# Designing an antibody Fv against a Chryseobacterium T9SS sorting domain protein

The target is a T9SS type A sorting domain-containing protein from Chryseobacterium scophthalmum, possibly just one domain of it.

Target sequence: MILYNNPNNGNFSLKGNILEKETCTIKLYDMTGKFIHSQTLEKNKSQNIYLKEKLIRGTYMVQVNDSKNNNLANIKMIVKN

Starting Fv, with heavy (H:) and light (L:) chains each numbered sequentially: VH: QVQLVQSGAEVKKPGSSVKVSCKAFGGTLNISFISWVRQAPGQGLEWMGRINLVDGEANYAQKFQGRVTLIADKSTNTAYMELSSLRSEDTAVYYCAGLILSEKGIEKAIWGQGTMVTVSS VL: DIQMTQSPSSLSASVGDRVTITCRASQGISKYLAWYQQKPEKAPKSLIYAASRLQSGVPSRFSGSGSGTDFTLTISSLQPEDFATYYCQQNNGLPLTFGGGTKVEIK

Backbone model:
């Protein structure tokens, strides 16, 4: 599972074979553990994630789960303006 | 069904250091943080610090700043807490707690079995 | 630091009693509060998160309420397995402070 671009400006993409085969969910948290965003990903080779709110510069955690809520990945994401 | 297993009990002399391990086993692992909490005999729970397993950054309670070091080793799924300059009042059971996040904050803490550290002259 | 004041520090009760434990934060913590149960010589166990949300597998006689600074854990009909020490913990800001605990004892 790959997150790109990293660093980014709050817009990013996910790529991985499992994303073609299953409905997955992402959850975005800041480094203090505060929840920011959740999104269900439709079956597709890659996914573009666009957030309504601008993220401040910093480090974030992207948690990717499958349809049974099993954790597939925890990815460090760096946001720069 | 994630389990946290801690290293065994230790007896230490004042002025020495102790390093407690906390290893994660089993299941789907969605733990983002490991908190370290201690409990002196007959006393309440005292939060010492936590480590972010995604970036390795740690935060400490002011009381322990400078004496405690938290480390995470992703290759072995093991977190460590090292406490230096031990005193008799550091005698306690030390717990690791794995924190699971949700949209509503910390949803669950998964606790290790605890490690008794006795500091005696 | 956010201080958590828990009361009472201990109480005696009988099976079937309604038990109420309170927790007060020194500043607003919204709903970022957890309740734990600890039996002697055992690790704590998660009961409630987000002030009022029951953990999976926890009996429905446990409930939590509150927001801001004042929080309550209630056991509607105390059972023999509920004799334990209960702790609140805020997770609104670092350090993640605990209340002093409430020991629930057999009368």
């Amino acid at each position: 599972m790959i997150l790109y671009n990293n660093p980014n400006n709050g817009n990013f993409s996910l790529k991985g074979n499992i994303l073609e085969k299953e409905t997955c969910t992402i959850k975005l948290y800041d480094m203090t553990g505060k929840f920011i965003h959740s999104q269900t990903l439709e079956k597709n080779k890659s996914q573009n994630i666009y957030l309504k709110e601008k993220l401040i510069r910093g480090t974030y955690m992207v948690q990717v789960n499958d349809s049974k809520n099993n954790n597939l990945a925890n990815i460090k994401m760096i946001v720069k303006n | 069904q994630v389990q946290l297993v801690q290293s065994g009990a230790e007896v230490k002399k004042p002025g020495s250091s102790v390093k407690v391990s906390c290893k994660a086993f089993g299941g789907t692992l969605n733990i983002s943080f490991i908190s370290w909490v201690r409990q002196a005999p007959g006393q309440g729970l005292e939060w010492m610090g936590r480590i972010n397993l995604v970036d390795g950054e740690a935060n400490y309670a002011q009381k322990f700043q400078g004496r405690v070091t938290l480390i995470a080793d992703k290759s072995t799924n093991t977190a460590y807490m090292e406490l230096s300059s031990l005193r008799s009042e550091d005698t306690a059971v030390y717990y690791c707690a794995g924190l699971i996040l949700s949209e509503k904050g910390i949803e669950k803490a998964i606790w290790g079995q605890g490690t008794m550290v006795t500091v005696s002259s | 630091d956010i201080q958590m004041t828990q009361s009472p520090s201990s109480l005696s009760a009988s099976v079937g009693d309604r038990v109420t434990i309170t927790c007060r934060a020194s500043q607003g913590i919204s709903k970022y509060l957890a309740w734990y149960q600890q039996k002697p010589e055992k690790a704590p166990k998660s009961l409630i998160y987000a002030a009022s949300r029951l953990q999976s597998g926890v009996p429905s006689r446990f409930s939590g309420s509150g927001s801001g600074t004042d929080f309550t854990l209630t056991i509607s009909s105390l059972q023999p397995e509920d004799f334990a020490t209960y702790y609140c913990q805020q997770n609104n800001g670092l350090p993640l402070t605990f209340g002093g605990g409430t020991k629930v004892e057999i009368k």

Every structure and binding outcome here comes from prediction, and none has been measured.

Trial 1. Combining H:N52S, H:E103P, H:E107N and L:N92Y ranks lower than the starting design, which remains the running best. Originally H:Asn52 lies against target Met31, H:Glu103 meets target Phe35, and L:Asn92 hydrogen-bonds to target Lys34, while H:Glu107 has no regular partner. The variant cannot be placed reliably on the target, and no single mutation can be blamed.

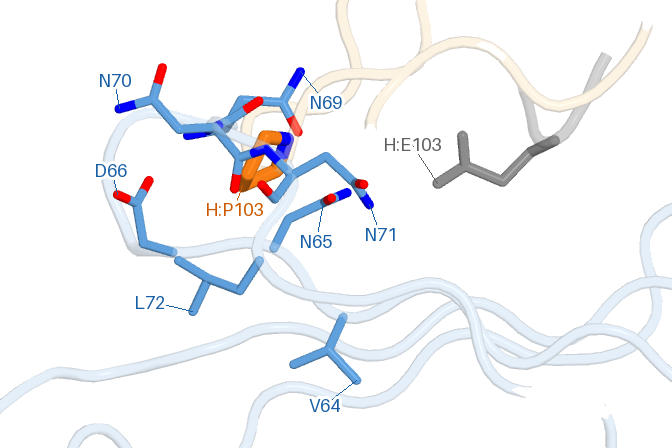
H:E103P in a superposition with target Val64 to Asp66 and Asn69 to Leu72, with the old side chain gray, the new one orange and target residues blue. Dashes in these pictures mark polar contacts in a single prediction; the text follows the consensus of the predictions, so the two can differ.

Trial 2. H:K108Y ranks far higher and becomes the running best. Neither side chain at this CDR-H3 position keeps contact with the target, but the binding pose moves. H:Phe33 trades target Gly33 and Met61 for Met31, H:Asp55 gains a salt bridge to target Lys76, and H:Glu103 reaches target Lys27. H:Arg50 loses its hydrogen bond to the backbone of target Thr32. The benefit seems indirect, perhaps through the shape of the loop.

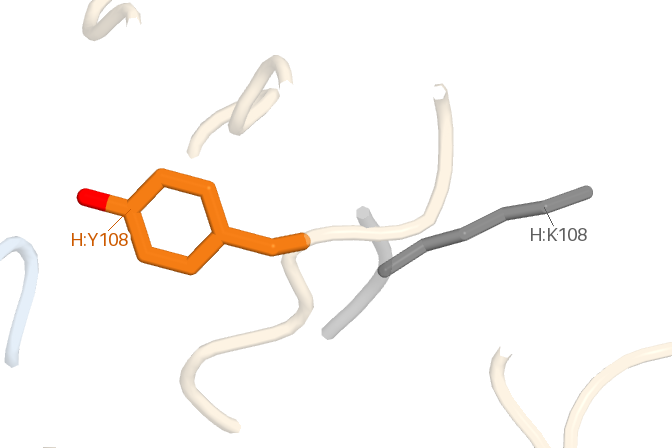
H:K108Y in a superposition, with no target residue close enough to draw.

Trial 3. H:F33R is predicted to weaken binding greatly. The CDR-H1 phenylalanine rests on target Met31, whereas the arginine variant finds no dependable pose. A flexible, charged side chain is probably a poor substitute for a nonpolar ring beside methionine.

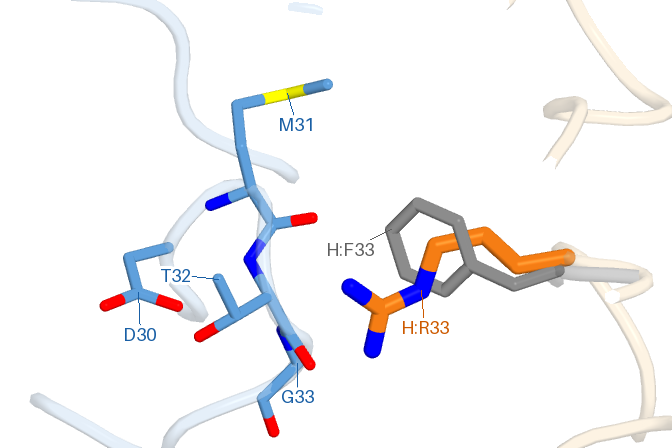
H:F33R in a superposition with target Asp30, Met31, Thr32 and Gly33.

Trial 4. With H:N30F, the design ranks far lower. H:Asn30, in CDR-H1, only grazes target Asn71, and phenylalanine leaves the complex uncertain. So light a contact hardly explains the loss, though a bulky ring may fit badly at this polar edge.

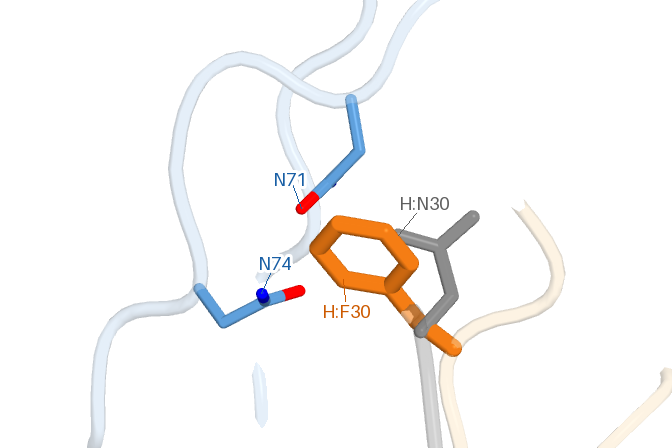
H:N30F in a superposition with target Asn71 and Asn74.

Trial 5. H:I106T also ranks far lower. From CDR-H3, the isoleucine covers the target loop at Thr32, Gly33 and Lys34, and with threonine no clear arrangement emerges. Threonine keeps the branching but is smaller and more polar, which suggests that this loop needs a nonpolar cover.

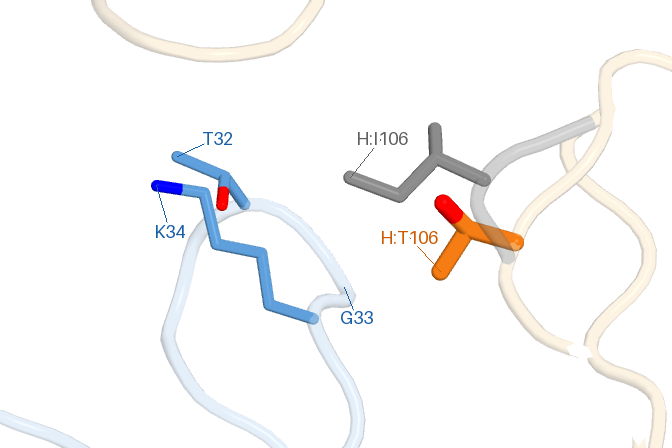
H:I106T in a superposition with target Thr32, Gly33 and Lys34.

Trial 6. Together, H:F33Y, H:L101P, H:S102E and L:Y32K are predicted to weaken binding sharply. In the running best, H:Phe33 meets target Met31, H:Leu101 sits against target Tyr29 and Gly33, H:Ser102 brushes target Tyr29 and Phe35, and L:Tyr32 lies against target Lys34. The variant has no trustworthy pose. Proline could distort CDR-H3, and the new lysine could repel target Lys34, but these effects cannot be separated.

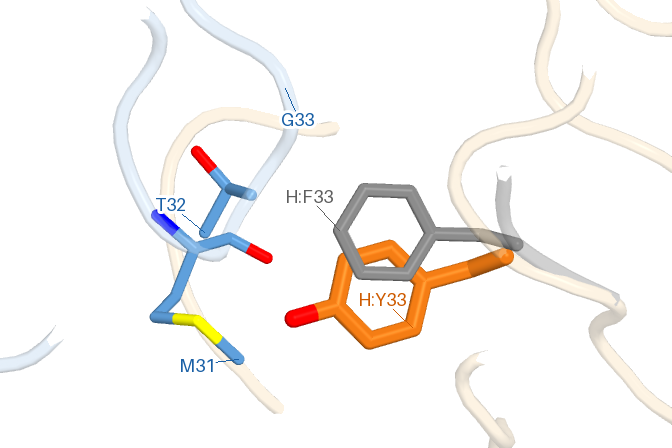
H:F33Y in a superposition with target Met31, Thr32 and Gly33.

Trial 7. H:N52V ranks higher and is carried forward. In CDR-H2, the asparagine only skims target Met61, while valine settles against target Met31, plausibly because a small nonpolar side chain suits methionine. H:Ser32 gains a hydrogen bond to target Gln63, and H:Phe33 moves from target Met31 to Thr32 and Gly33. The design improves even though H:Glu103 loses its contact and salt bridge with target Lys27.

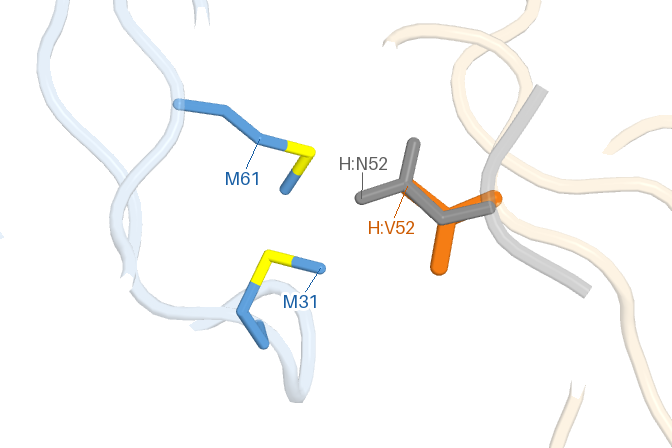
H:N52V with target Met31 and Met61.

Trial 8. L:Y32V ranks far below the running best. The CDR-L1 tyrosine lies against target Lys34, and the valine variant has no settled position on the target. An aromatic face can support the long lysine side chain, and valine is probably too short to do so.

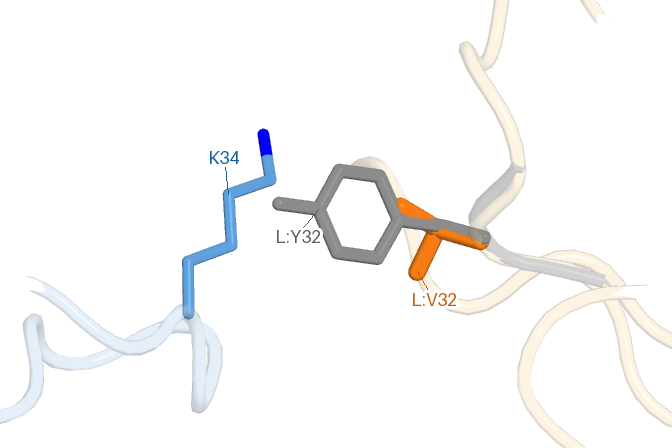
L:Y32V in a superposition with target Lys34.

Trial 9. H:L101F is predicted to weaken binding substantially. Leucine fits against target Tyr29 and Gly33, but with phenylalanine the pose becomes unreliable. Both are hydrophobic, so the likely problem is the size or shape of the ring.

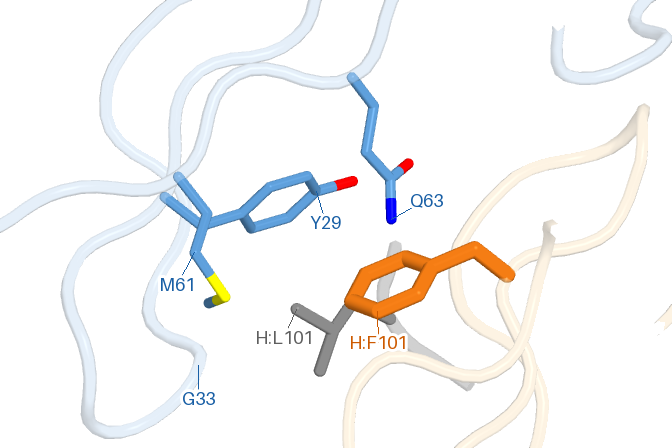
H:L101F in a superposition with target Tyr29, Gly33, Met61 and Gln63.

Trial 10. The set H:V54Y, H:S102L, H:G105Q and L:N92H ranks far lower. Beforehand, H:Val54 nestles among target Met61, Asn74, Ile75 and Lys76, and L:Asn92 hydrogen-bonds to target Lys34. H:Ser102 lightly touches target Tyr29 and Phe35, as H:Gly105 does target Gly33. The variant yields no convincing complex. Every replacement is larger, so crowding is plausible, though its source is unknown.

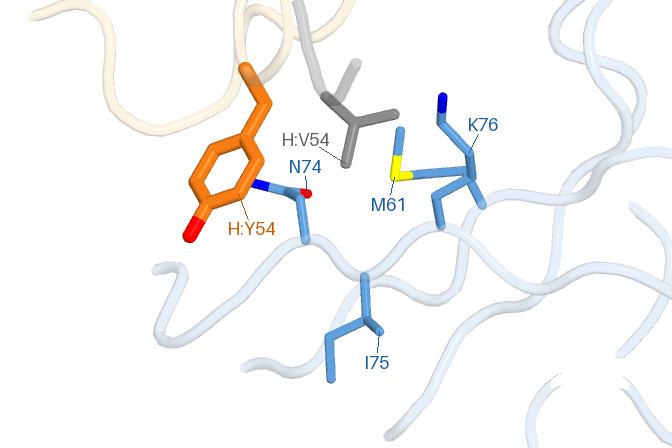
H:V54Y with target Met61, Asn74, Ile75 and Lys76.

Trial 11. L:N92D ranks about level with the running best and is not kept. This CDR-L3 residue retains its backbone hydrogen bond to target Lys34, while the side-chain hydrogen bond becomes a salt bridge. Charge pairing brings no evident gain, perhaps because the cost of stripping water from the charges offsets their attraction.

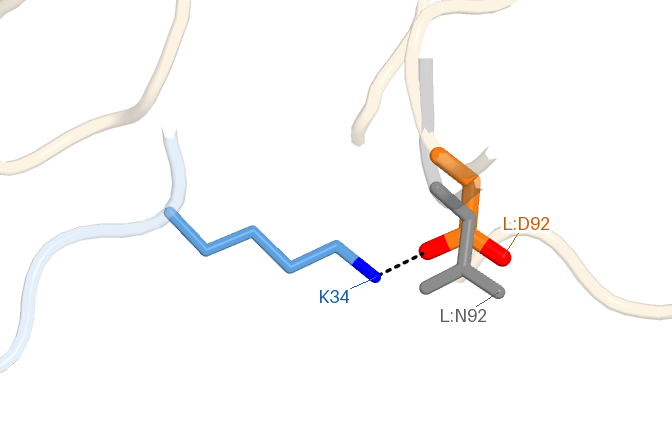
L:N92D with target Lys34.

Trial 12. H:R50F is predicted to weaken binding by a wide margin. In the running best, this CDR-H2 arginine hydrogen-bonds to the backbone of target Met31. Phenylalanine cannot make that bond and only brushes the residue. The pose shifts, and H:Val52 also loses target Met31, suggesting that arginine helps hold the target loop in position.

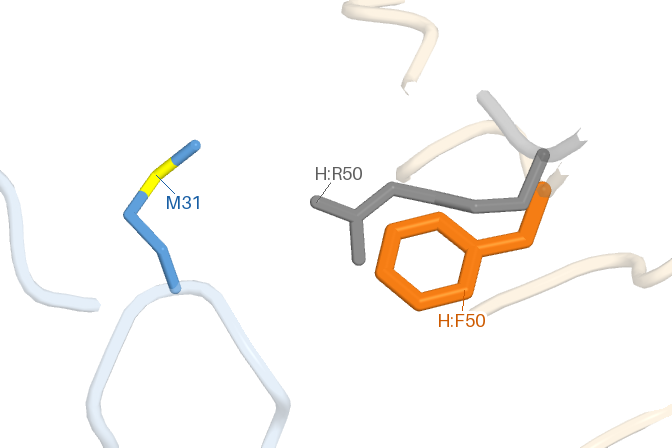
H:R50F with target Met31.

Trial 13. H:L29Y leaves the ranking essentially unchanged, so leucine stays. The CDR-H1 leucine makes a marginal contact with target Asn71, and tyrosine has no persistent partner. That contact appears to contribute little.

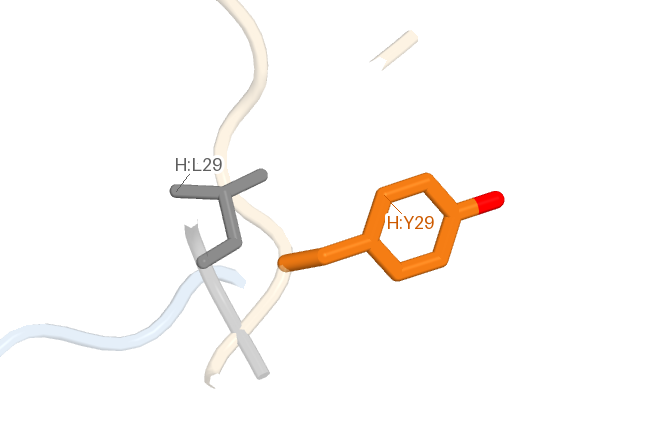
H:L29Y, with no target residue close enough to draw.

Trial 14. On its own, H:F33Y ranks far lower. The phenylalanine now touches target Thr32, Gly33 and Met61, and adding a hydroxyl leaves the pose unresolved. Taken with the arginine in trial 3, this suggests a snug site that accepts neither extra length nor a polar tip.

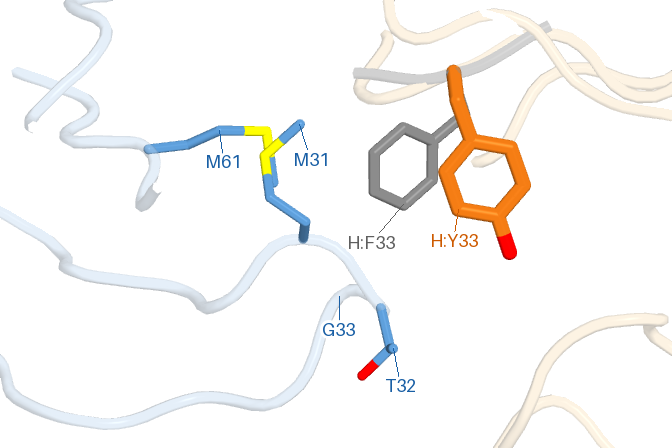
H:F33Y in a superposition with target Met31, Thr32, Gly33 and Met61.

Trial 15. L:P95L is predicted to weaken binding markedly. Neither residue has a lasting target contact, yet the pose changes and H:Leu101 picks up target Met61. The contacts do not explain the decline. Proline may be maintaining the shape of CDR-L3.

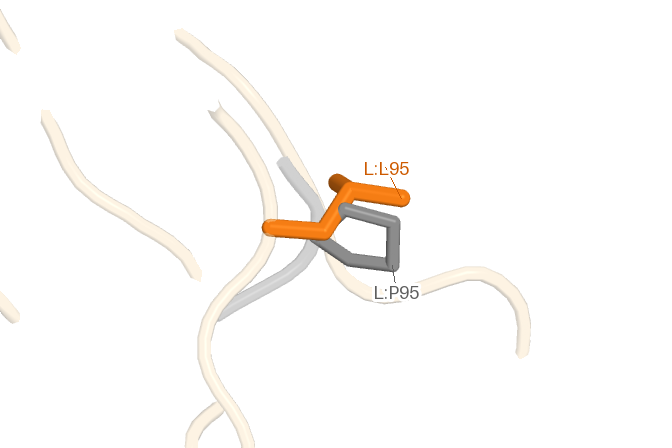
L:P95L, with no target residue close enough to draw.

Trial 16. The H:S32R variant ranks far lower. Serine in CDR-H1 hydrogen-bonds to target Gln63, and with arginine the binder can no longer be positioned with confidence. Arginine can donate hydrogen bonds too, but it is probably too long for this spacing.

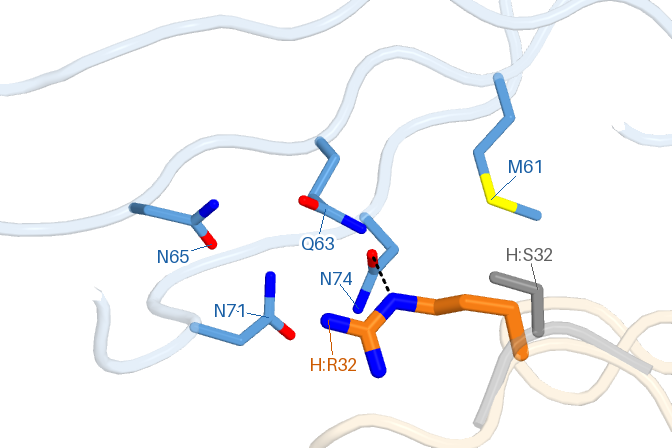
H:S32R with target Met61, Gln63, Asn65, Asn71 and Asn74.

Trial 17. Introducing H:R50I, H:L101M, H:S102Y and H:E103W is predicted to weaken binding severely. The original residues supply the hydrogen bond from H:Arg50 to the target Met31 backbone and CDR-H3 contacts with target Tyr29, Gly33 and Phe35. No credible pose remains. Trial 12 makes the loss of arginine a suspect, but the bulky CDR-H3 replacements could also contribute.

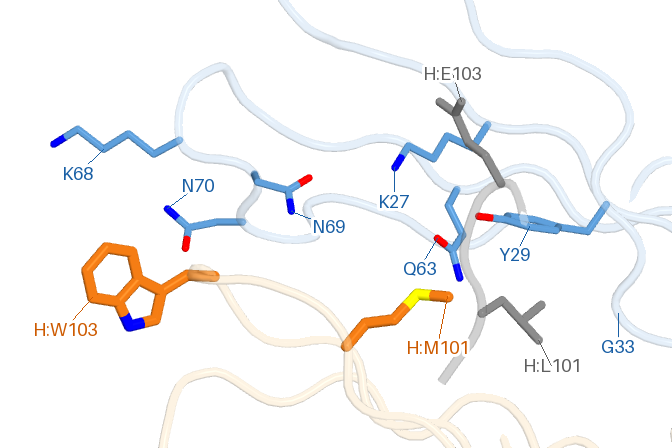
H:L101M and H:E103W in a superposition with target residues including Lys27, Tyr29, Gly33 and Gln63.

Trial 18. The combination of H:V54L, H:D55T, H:K104Y and L:N92Y ranks higher and becomes the running best. H:Leu54 keeps valine's contacts with target Met61, Asn74, Ile75 and Lys76, and may fill that site more fully. H:Thr55 gives up the salt bridge to target Lys76 but still touches it and adds target Met31. L:Tyr92 keeps the backbone hydrogen bond to target Lys34 and replaces the side-chain bond with packing. H:Tyr104, like the lysine before it, has no regular partner. Elsewhere, H:Asn30 gains a hydrogen bond to target Asn74, and H:Glu57 reaches target Met31. The credit belongs to the group, and L:N92Y was also part of the lower-ranked set in trial 1.

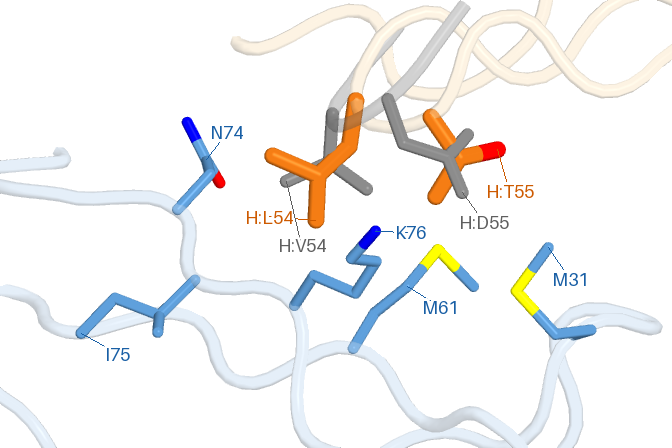
H:V54L and H:D55T with target Met31, Met61, Asn74, Ile75 and Lys76.

The best design overall carries H:N52V, H:V54L, H:D55T, H:K104Y, H:K108Y and L:N92Y. It ranks far higher than the start, and its interface is predicted with confidence.

Final sequence: VH: QVQLVQSGAEVKKPGSSVKVSCKAFGGTLNISFISWVRQAPGQGLEWMGRIVLLTGEANYAQKFQGRVTLIADKSTNTAYMELSSLRSEDTAVYYCAGLILSEYGIEYAIWGQGTMVTVSS VL: DIQMTQSPSSLSASVGDRVTITCRASQGISKYLAWYQQKPEKAPKSLIYAASRLQSGVPSRFSGSGSGTDFTLTISSLQPEDFATYYCQQNYGLPLTFGGGTKVEIK

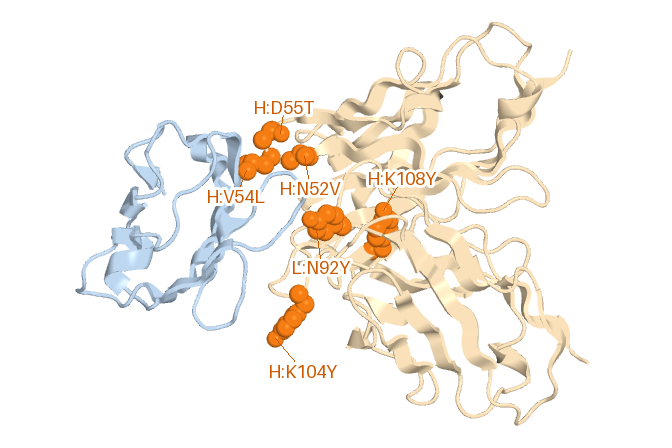
The final complex, with the target pale blue, the binder pale orange and side chains that differ from the start as orange spheres.

The predictions favor a binder that closely covers the target loop from Met31 to Lys34 and the neighboring strands. Much of that cover is nonpolar: H:Val52 on target Met31, H:Phe33 on target Thr32, Gly33 and Met61, H:Leu101 on target Tyr29 and Gly33, and H:Ile106 on target Gly33. An aliphatic side chain at H:54 suits the patch around target Met61 and Ile75. Target Lys34 appears to want an aromatic neighbor at L:32 and a backbone hydrogen bond from L:92, where the side chain can vary.

The favored polar contacts are hydrogen bonds from H:Arg50 to the target Met31 backbone, from the small H:Ser32 to target Gln63, and from H:Asn30 to target Asn74. Salt bridges to the target's lysines appear dispensable. Away from direct contact, the predictions favor tyrosine at H:108 and proline at L:95.

The changes to avoid, by these predictions, are bulky replacements at H:30, H:32 and H:101, a polar tip at H:33, smaller side chains at H:106 and L:32, and removal of the hydrogen bond donor at H:50.